User: A phenylalanine sits amid small glycines on a helical face of SepF, a bacterial cell division protein. How does this antibody Fv meet it?
Target: MSFSHSDGWHDVIVMTPQRFEEGLEAVLAVRDQRTVLLNLSRMDPDQAQRTADFVSGGVHALDGHQQRVGENVLLFAPASIRLDWLSRADQSPDPDTGHP
Starting Fv: VH: QVQLQQSGAEVKKPGSSVKVSCKASGGTLAESIISWVRQAPGQGLEWMGGILAVLDITNYAQKFQGRVTITADESTSTAYMELSSLRSEDTAVYYCAQLDFSIQALAYWGKGTLVTVSS VL: SYVLTQPPSASGTPGQRVAISCSGSNSKKRIKGVHWYQQLPGAAPKLLIYSNSNRPSGVPDRFSGSNSGTSASLAISRLQSEDEADYYCAALAAVFLAMVFGGGTKVTVL

Here is the predicted structure of the unmutated complex.
Amino acid sequence: MSFSHSDGWHDVIVMTPQRFEEGLEAVLAVRDQRTVLLNLSRMDPDQAQRTADFVSGGVHALDGHQQRVGENVLLFAPASIRLDWLSRADQSPDPDTGHP
Amino acid sequence: QVQLQQSGAEVKKPGSSVKVSCKASGGTLAESIISWVRQAPGQGLEWMGGILAVLDITNYAQKFQGRVTITADESTSTAYMELSSLRSEDTAVYYCAQLDFSIQALAYWGKGTLVTVSS
Amino acid sequence: SYVLTQPPSASGTPGQRVAISCSGSNSKKRIKGVHWYQQLPGAAPKLLIYSNSNRPSGVPDRFSGSNSGTSASLAISRLQSEDEADYYCAALAAVFLAMVFGGGTKVTVL
């Protein structure tokens, strides 16, 4: 068996940017239907926050999805991929508890 | 370096619309952010909105939401700002400016387009 | 919301030092990555200082910027008549694509 979702493979890119301008590459990857795991641990805190805000804003404008998956790690997915099933892998037991 | 050429001054009646152009040369529009900033006579700089041209993604200041439309035509390297339902208080100089990603600042500015709204 | 506050005016005589402050809103504790623009009469704004203290090529060294964490400052040493202009602080906002400007400071050379 393949581990595919019957329609093919989902392409995931891991990015570890050091500069703000690399955030545009993350937004372009989501536009190109790739899921991006964005690791901000290599940036100073102020630049990491600015990069996260920019990528989040760009992905939101593309109707994409995002989820925080670690201290300095964000997951961004295209609109065609539902993060609900990705976030269910870490299992939130109650939708009403929607806590960080 | 990037040079931004804006369309000429306009005189408009209240209730009409204006569309200002901003042509970029010396760089590509595709991977740029173009902002529109206006300045009423004797007043400060006011950010109106911006476009990430390669993705055709826009965002607008809440004050202008619903009245402003920013677009880009990559084939002509030209961005546009259209402001509708004009009022006399929209009389201002309208600037386009391009963000330099490495410094996170609007580094390149057009010369401005005066829009006068009067009866 | 994110607001940058500047004094509305400042003045000095030729040769003096003039400093202009820029502070964030009370709801924001620190300001980072502050830029300064010079706007000569009738002209478009020109980037004068970026990222708190860096001068672009062609900007004289009598213009300097600093940031104490909650306040940024532009200083003009050896003030000259051609420095008579409006000066704006600015920063990239958290809101997507947005730039925030201070209200501007008119510098008069007496």

Expert: That residue is the target's F54, and heavy-chain I33, heavy-chain F101 and light-chain F96 all rest against it. Numbering is sequential along each chain. All structures here are computed, and each replacement's effect is inferred from the predicted interface, not measured.

User: What does the first trial do with light-chain G33F/L92K/F96L?

Expert: G33 grazes target R50, L92 grazes target F20 and R50, and F96 lies across target F54, G57 and G58. The variant ranks far lower than the start, with no reliable pose. Losing a flat ring over the glycines may hurt, as may a lysine near an arginine.

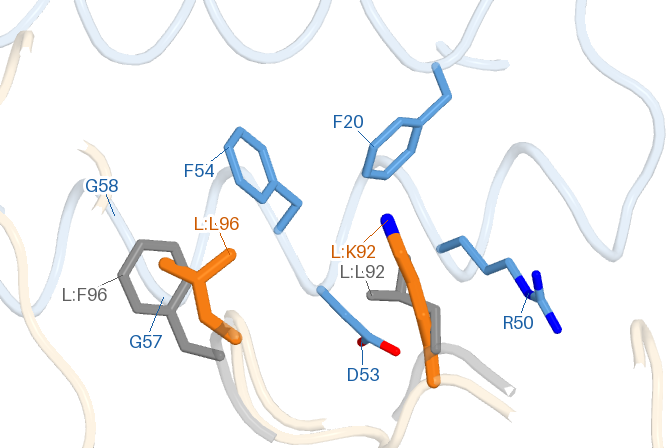
Light-chain F96L and L92K are overlaid on the starting pose near target F20, R50 and F54, with old side chains gray, new ones orange and target residues blue. In every panel, a dashed line is a polar contact in that particular model; the text counts only contacts that most of the models share.

User: And heavy-chain V54I/S102R?

Expert: V54, in CDR-H2, rests on target L28, while S102 brushes target E21. This pair ranks higher and becomes the incumbent, the design that later trials build on. The partners stay the same. Isoleucine may cover the leucine better, and arginine may suit the nearby acid, though no salt bridge appears.

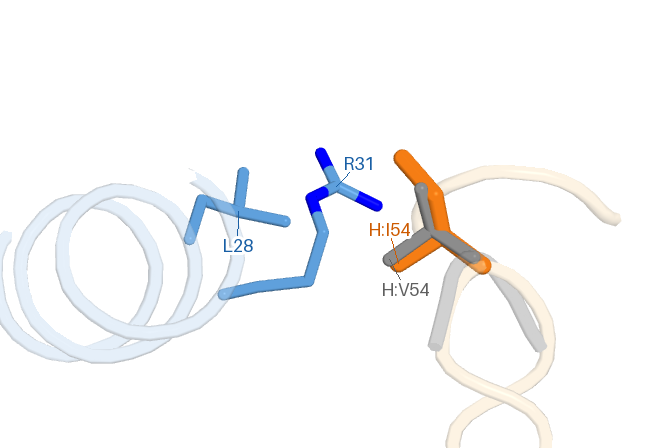
Heavy-chain V54I is shown beside target L28 and R31.

User: What about heavy-chain E31M/F101K with light-chain F96L?

Expert: E31 skims target L24, F101 nestles among target F20, E21, L24 and F54, and F96 covers target F54 and the glycines. Together they rank far lower, and the placement is uncertain. Both rings on target F54 are gone, and burying a lysine among hydrophobic residues is probably costly.

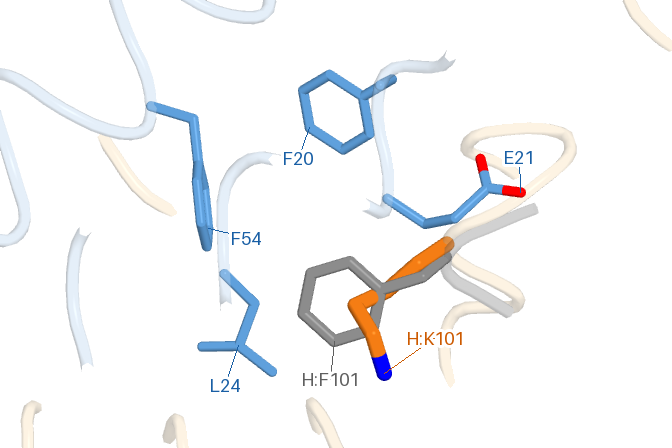
Heavy-chain F101K is shown with target F20, E21, L24 and F54.

User: How does heavy-chain L52M with light-chain A93Y/A94R fare?

Expert: L52 leans on target L24; the CDR-L3 alanines just reach target R50 and D53, respectively. The ranking falls far below the incumbent's, without a dependable pose. Two bulky side chains may crowd the loop, although the methionine could also be responsible.

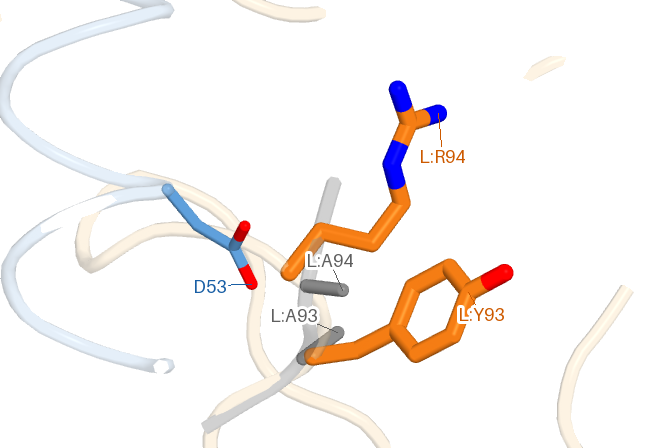
Light-chain A94R and A93Y are overlaid on the incumbent's pose near target D53.

User: Suppose the trial is heavy-chain E31Y/L52K.

Expert: Both old residues meet target L24, E31 lightly and L52 closely. This ranks far lower, and the model cannot settle on a complex. A charge at position 52 plausibly suits that greasy surface poorly, but the tyrosine's share is unknown.

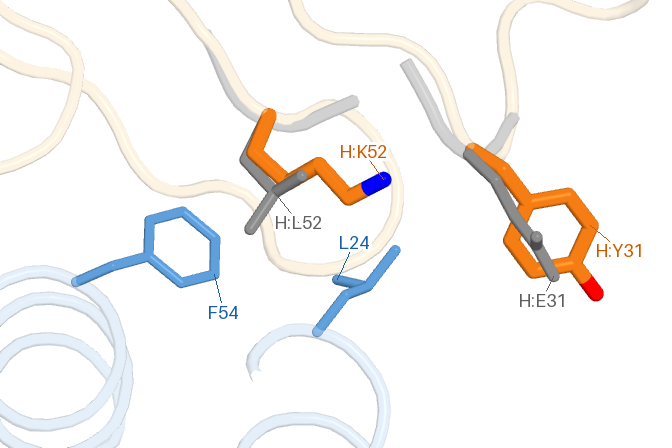
Heavy-chain L52K and E31Y are overlaid on the incumbent's pose beside target L24 and F54.

User: What happens with heavy-chain L55P and light-chain K32M?

Expert: L55 sits against target V27, L28 and R31. K32 forms a salt bridge with target D46 and a backbone hydrogen bond with target R50. The result ranks far lower, with no trustworthy pose. Proline may distort CDR-H2, while methionine offers the aspartate no polar partner.

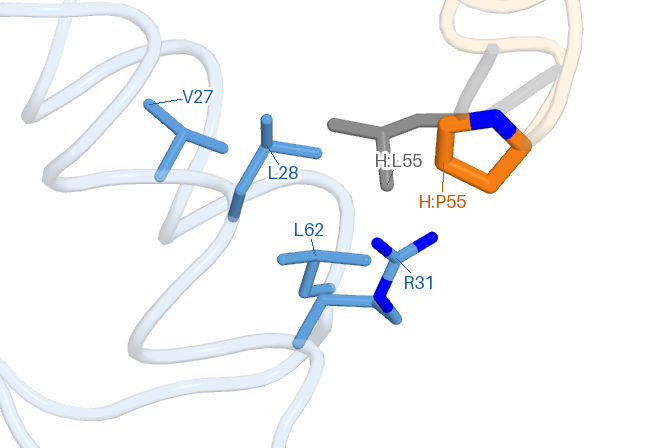
Heavy-chain L55P is overlaid on the incumbent's pose among target V27, L28, R31 and L62.

User: And light-chain L92E/F96V?

Expert: In the incumbent, L92 rests on target F20 and has a backbone hydrogen bond with target R50; F96 still spans target F54, G57 and G58. These replacements rank far lower and leave the docking unresolved. Valine probably covers too little, and glutamate brings charge beside an aromatic ring.

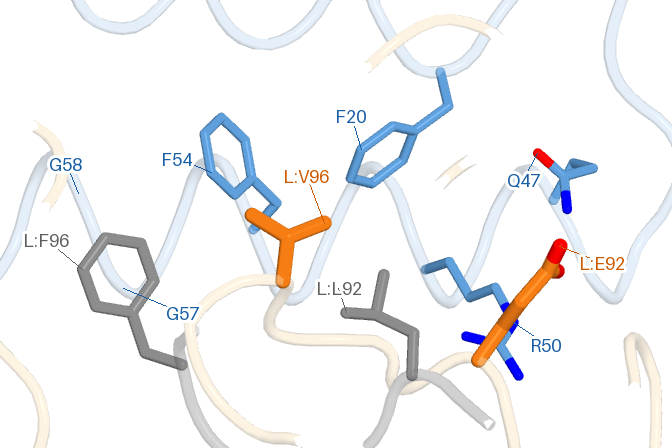
Light-chain F96V and L92E are overlaid on the incumbent's pose near target F20, R50 and F54.

User: What of heavy-chain I54M with light-chain L92V/F96Y?

Expert: I54 touches target L28, L92 meets target F20 and R50, and F96 lies over the target's glycines. Far lower is where this one ranks, again without a credible pose. Tyrosine keeps the ring, so either its hydroxyl fits poorly or the accompanying replacements do the damage.

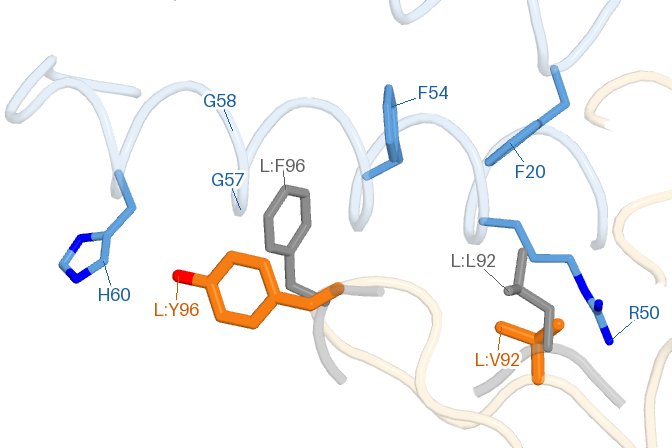
Light-chain F96Y and L92V are shown with target F20, R50, F54, G57, G58 and H60.

User: How about heavy-chain L99F with light-chain L97M/A98S?

Expert: L99 and A98 have no consistent target contact, and L97 only brushes target F54. The trio ranks higher and is carried forward. F99 now reaches target F20, while M97 and S98 make no lasting contact. The added aromatic packing is the likeliest explanation, though it is not isolated. The gain comes despite light-chain K32 losing its salt bridge to target D46.

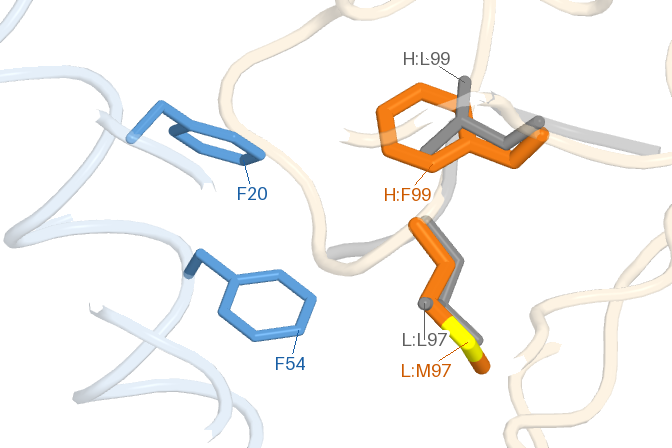
Heavy-chain L99F and light-chain L97M are shown near target F20 and F54.

User: What comes of heavy-chain L55G/I57V with light-chain L92I?

Expert: L55 covers target V27, L28 and R31, I57 covers target A61 and L62, and L92 meets target F20 and R50. The variant ranks far lower, with its position undetermined. Trimming both CDR-H2 side chains likely strips away hydrophobic contact.

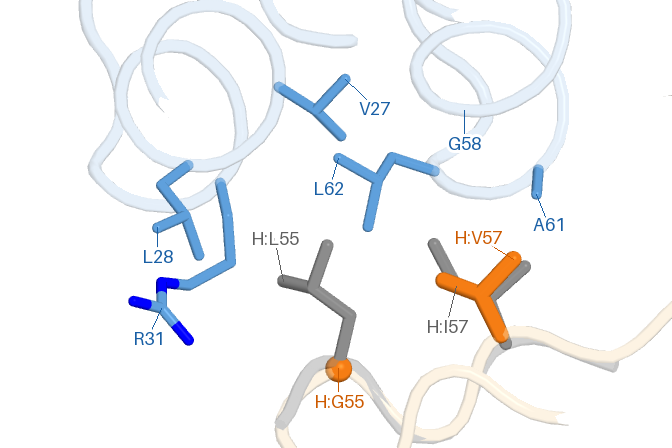
Heavy-chain I57V and L55G are overlaid on the incumbent's pose near target V27, L28, A61 and L62.

User: And heavy-chain E31R with light-chain K32N?

Expert: E31 grazes target L24, while K32 lies against target D46 and keeps its backbone bond with target R50. Ranking higher, this becomes the incumbent. The new arginine rests on target L24 and forms a salt bridge with target E25. N32 hydrogen-bonds to target D46 and retains the backbone bond. Each seems to complement a target acid, so either may contribute.

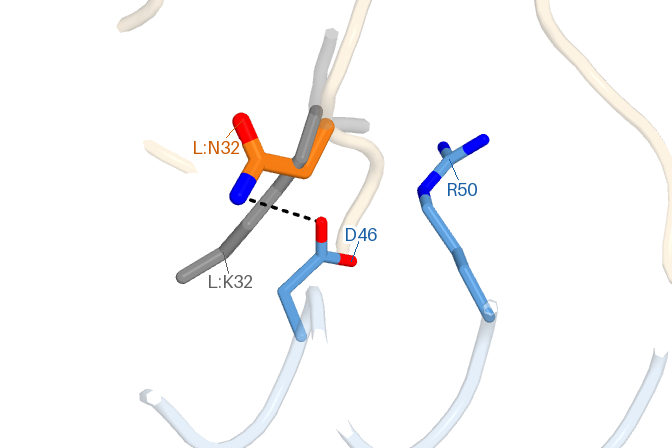
Light-chain K32N is shown with target D46 and R50.

User: What does heavy-chain L52I with light-chain K28N/A93G do?

Expert: L52 contacts target L24; neither light-chain residue now touches the target consistently. The combination ranks higher and is kept. I52 lies against target F54, while N28 and G93 remain out of steady contact. Heavy-chain I57 gains target G58, and light-chain L92 shifts its packing from target F20 to R50. A subtle reseating around the target's F54 helix may explain the gain.

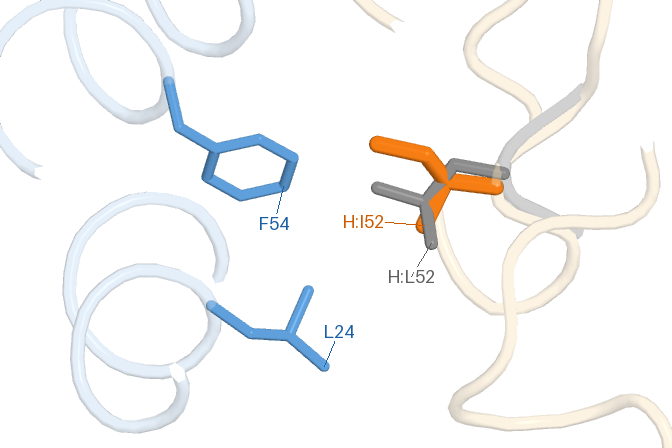
Heavy-chain L52I is shown with target L24 and F54.

User: What about light-chain G33L/L92M?

Expert: G33 skims target R50, and L92 presses against it. The ranking is about level, so the incumbent stays. L33 brushes target Q47, M92 moves to target F20, and heavy-chain R31 loses its packing on target L24. These exchanges may roughly cancel.

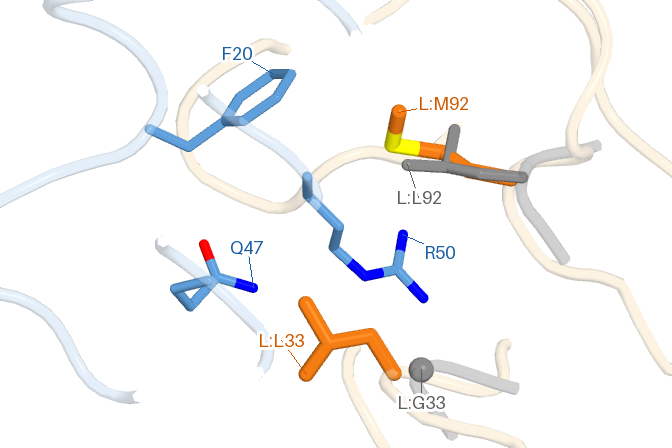
Light-chain L92M and G33L are shown near target F20, Q47 and R50.

User: And heavy-chain R31F with light-chain G33D?

Expert: Heavy-chain R31 touches target L24 and pairs with target E25; G33 grazes target R50. This trial ranks far lower. F31 covers target L24 and L28 but cannot form the salt bridge, D33 only brushes target Q47 and R50, and light-chain N32 loses its backbone bond with target R50. Extra hydrophobic contact apparently fails to repay those polar losses.

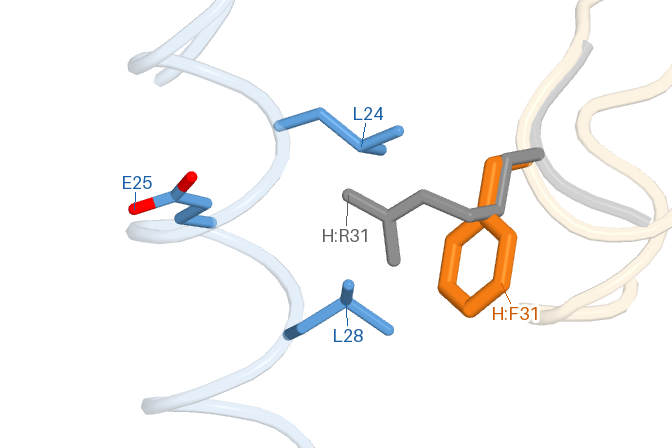
Heavy-chain R31F is shown beside target L24, E25 and L28.

User: How does heavy-chain F99Y/F101N with light-chain L92V turn out?

Expert: F99 rests on target F20, F101 sits among target F20, E21, L24 and F54, and L92 leans on target R50. It ranks lower. N101 keeps only target E21, while Y99 and V92 hardly reach their former partners. Thinner packing, especially on the target's phenylalanines, is the probable cause.

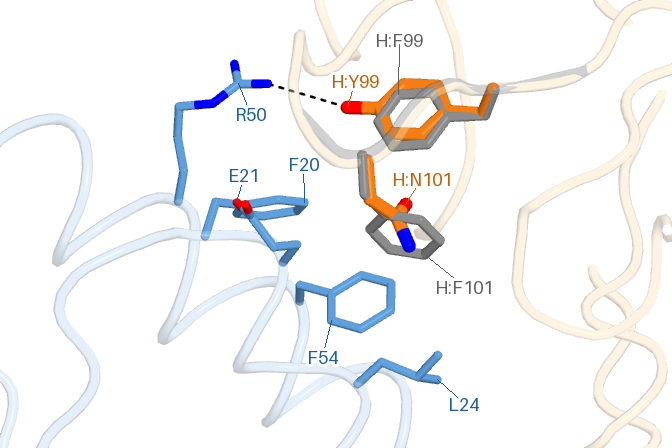
Heavy-chain F101N and F99Y are shown with target F20, E21, L24, R50 and F54.

User: What happens with light-chain N32D/F96P?

Expert: N32 meets target D46 and R50, and F96 spans target F54, G57 and G58. The pair ranks far lower. P96 retains only target G57. D32 keeps the backbone bond but puts a negative charge beside target D46. Lost coverage and repulsion likely outweigh a new salt bridge between light-chain R30 and target D46.

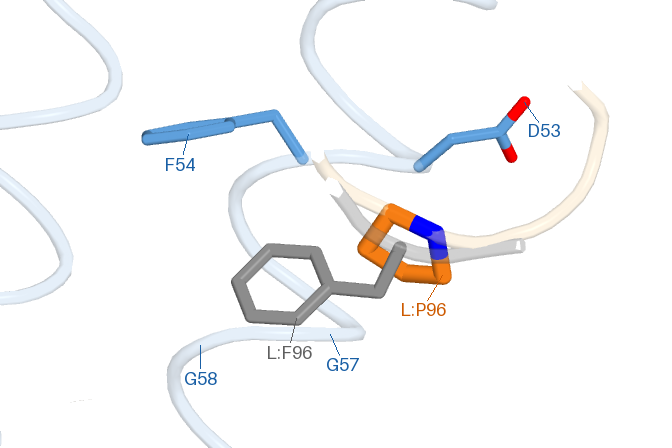
Light-chain F96P is shown with target D53, F54, G57 and G58.

User: And heavy-chain I57L/R102S with light-chain N32D?

Expert: I57 covers target G58, A61 and L62, R102 brushes target E21, and N32 adjoins target D46 and R50. These rank lower than the incumbent. L57 and S102 keep the same partners, while D32 again faces target D46. That repulsion is the clearest suspect, though removing a positive charge near target E21 may also matter.

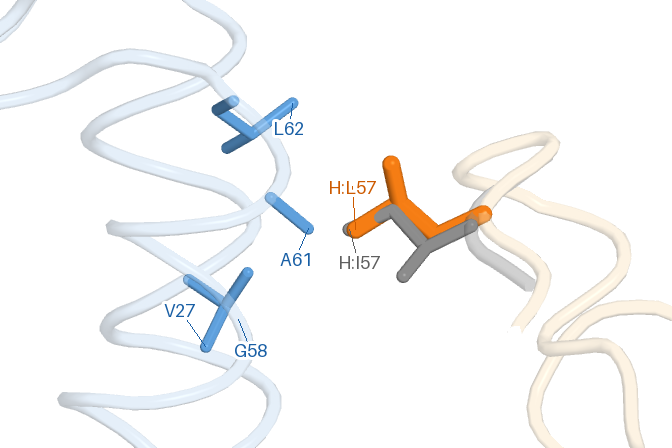
Heavy-chain I57L is shown among target V27, G58, A61 and L62.

User: What about heavy-chain L55F/Q104E?

Expert: L55 lies against target V27, L28 and R31. Q104 rests on target F20 and hydrogen-bonds to target Q47 and R50. The variant ranks lower. F55 adds target L24, and E104 trades those hydrogen bonds for a salt bridge with target R50. Light-chain R30 gains a bridge to target D46, and light-chain L92 regains target F20. However, heavy-chain I57 loses target G58, and light-chain N32 loses its backbone bond. With gains and losses mixed, the contacts do not clearly explain the drop.

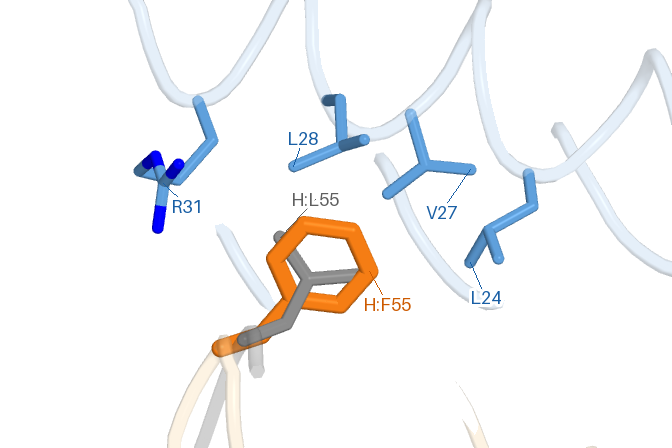
Heavy-chain L55F is shown with target L24, V27, L28 and R31.

User: Which design comes out best overall?

Expert: The incumbent carrying heavy-chain E31R/L52I/V54I/L99F/S102R and light-chain K28N/K32N/A93G/L97M/A98S. It ranks far higher than the start and has a confidently predicted interface, though real binding is unknown.
Final Fv: VH: QVQLQQSGAEVKKPGSSVKVSCKASGGTLARSIISWVRQAPGQGLEWMGGIIAILDITNYAQKFQGRVTITADESTSTAYMELSSLRSEDTAVYYCAQFDFRIQALAYWGKGTLVTVSS VL: SYVLTQPPSASGTPGQRVAISCSGSNSNKRINGVHWYQQLPGAAPKLLIYSNSNRPSGVPDRFSGSNSGTSASLAISRLQSEDEADYYCAALGAVFMSMVFGGGTKVTVL

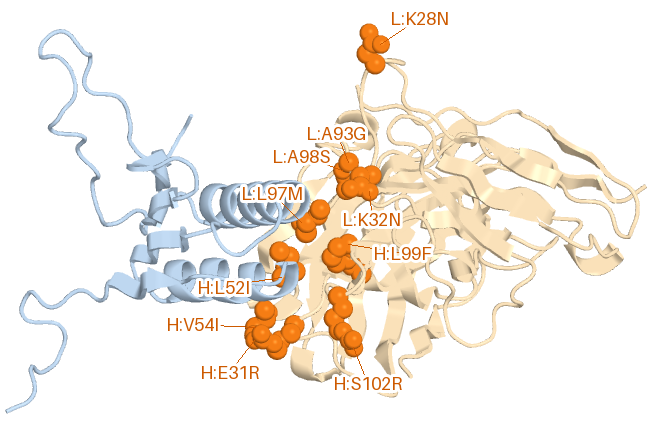
The whole final complex is shown with the target pale blue, the binder pale orange and side chains that differ from the start as orange spheres.

User: So what does this target want from a binder?

Expert: Because replacements come in groups, single-position preferences remain inferences. The predictions favor a hydrophobic centre: phenylalanines at heavy-chain 99 and 101 against target F20, the latter also reaching L24 and F54, and another at light-chain 96 over target F54, G57 and G58. Branched aliphatic residues at heavy-chain 52, 54, 55 and 57 cover target F54, V27, L28, A61 and L62.

Around the edge, they favor arginine at heavy-chain 31 for target E25, glutamine at heavy-chain 104 for target Q47 and R50, and asparagine at light-chain 32 beside target D46, with its backbone bond to target R50 intact. Light-chain 92 suits leucine and may tolerate methionine.

They disfavor replacing the central rings, shrinking the CDR-H2 side chains, putting charge into the hydrophobic centre and placing an acid beside target D46.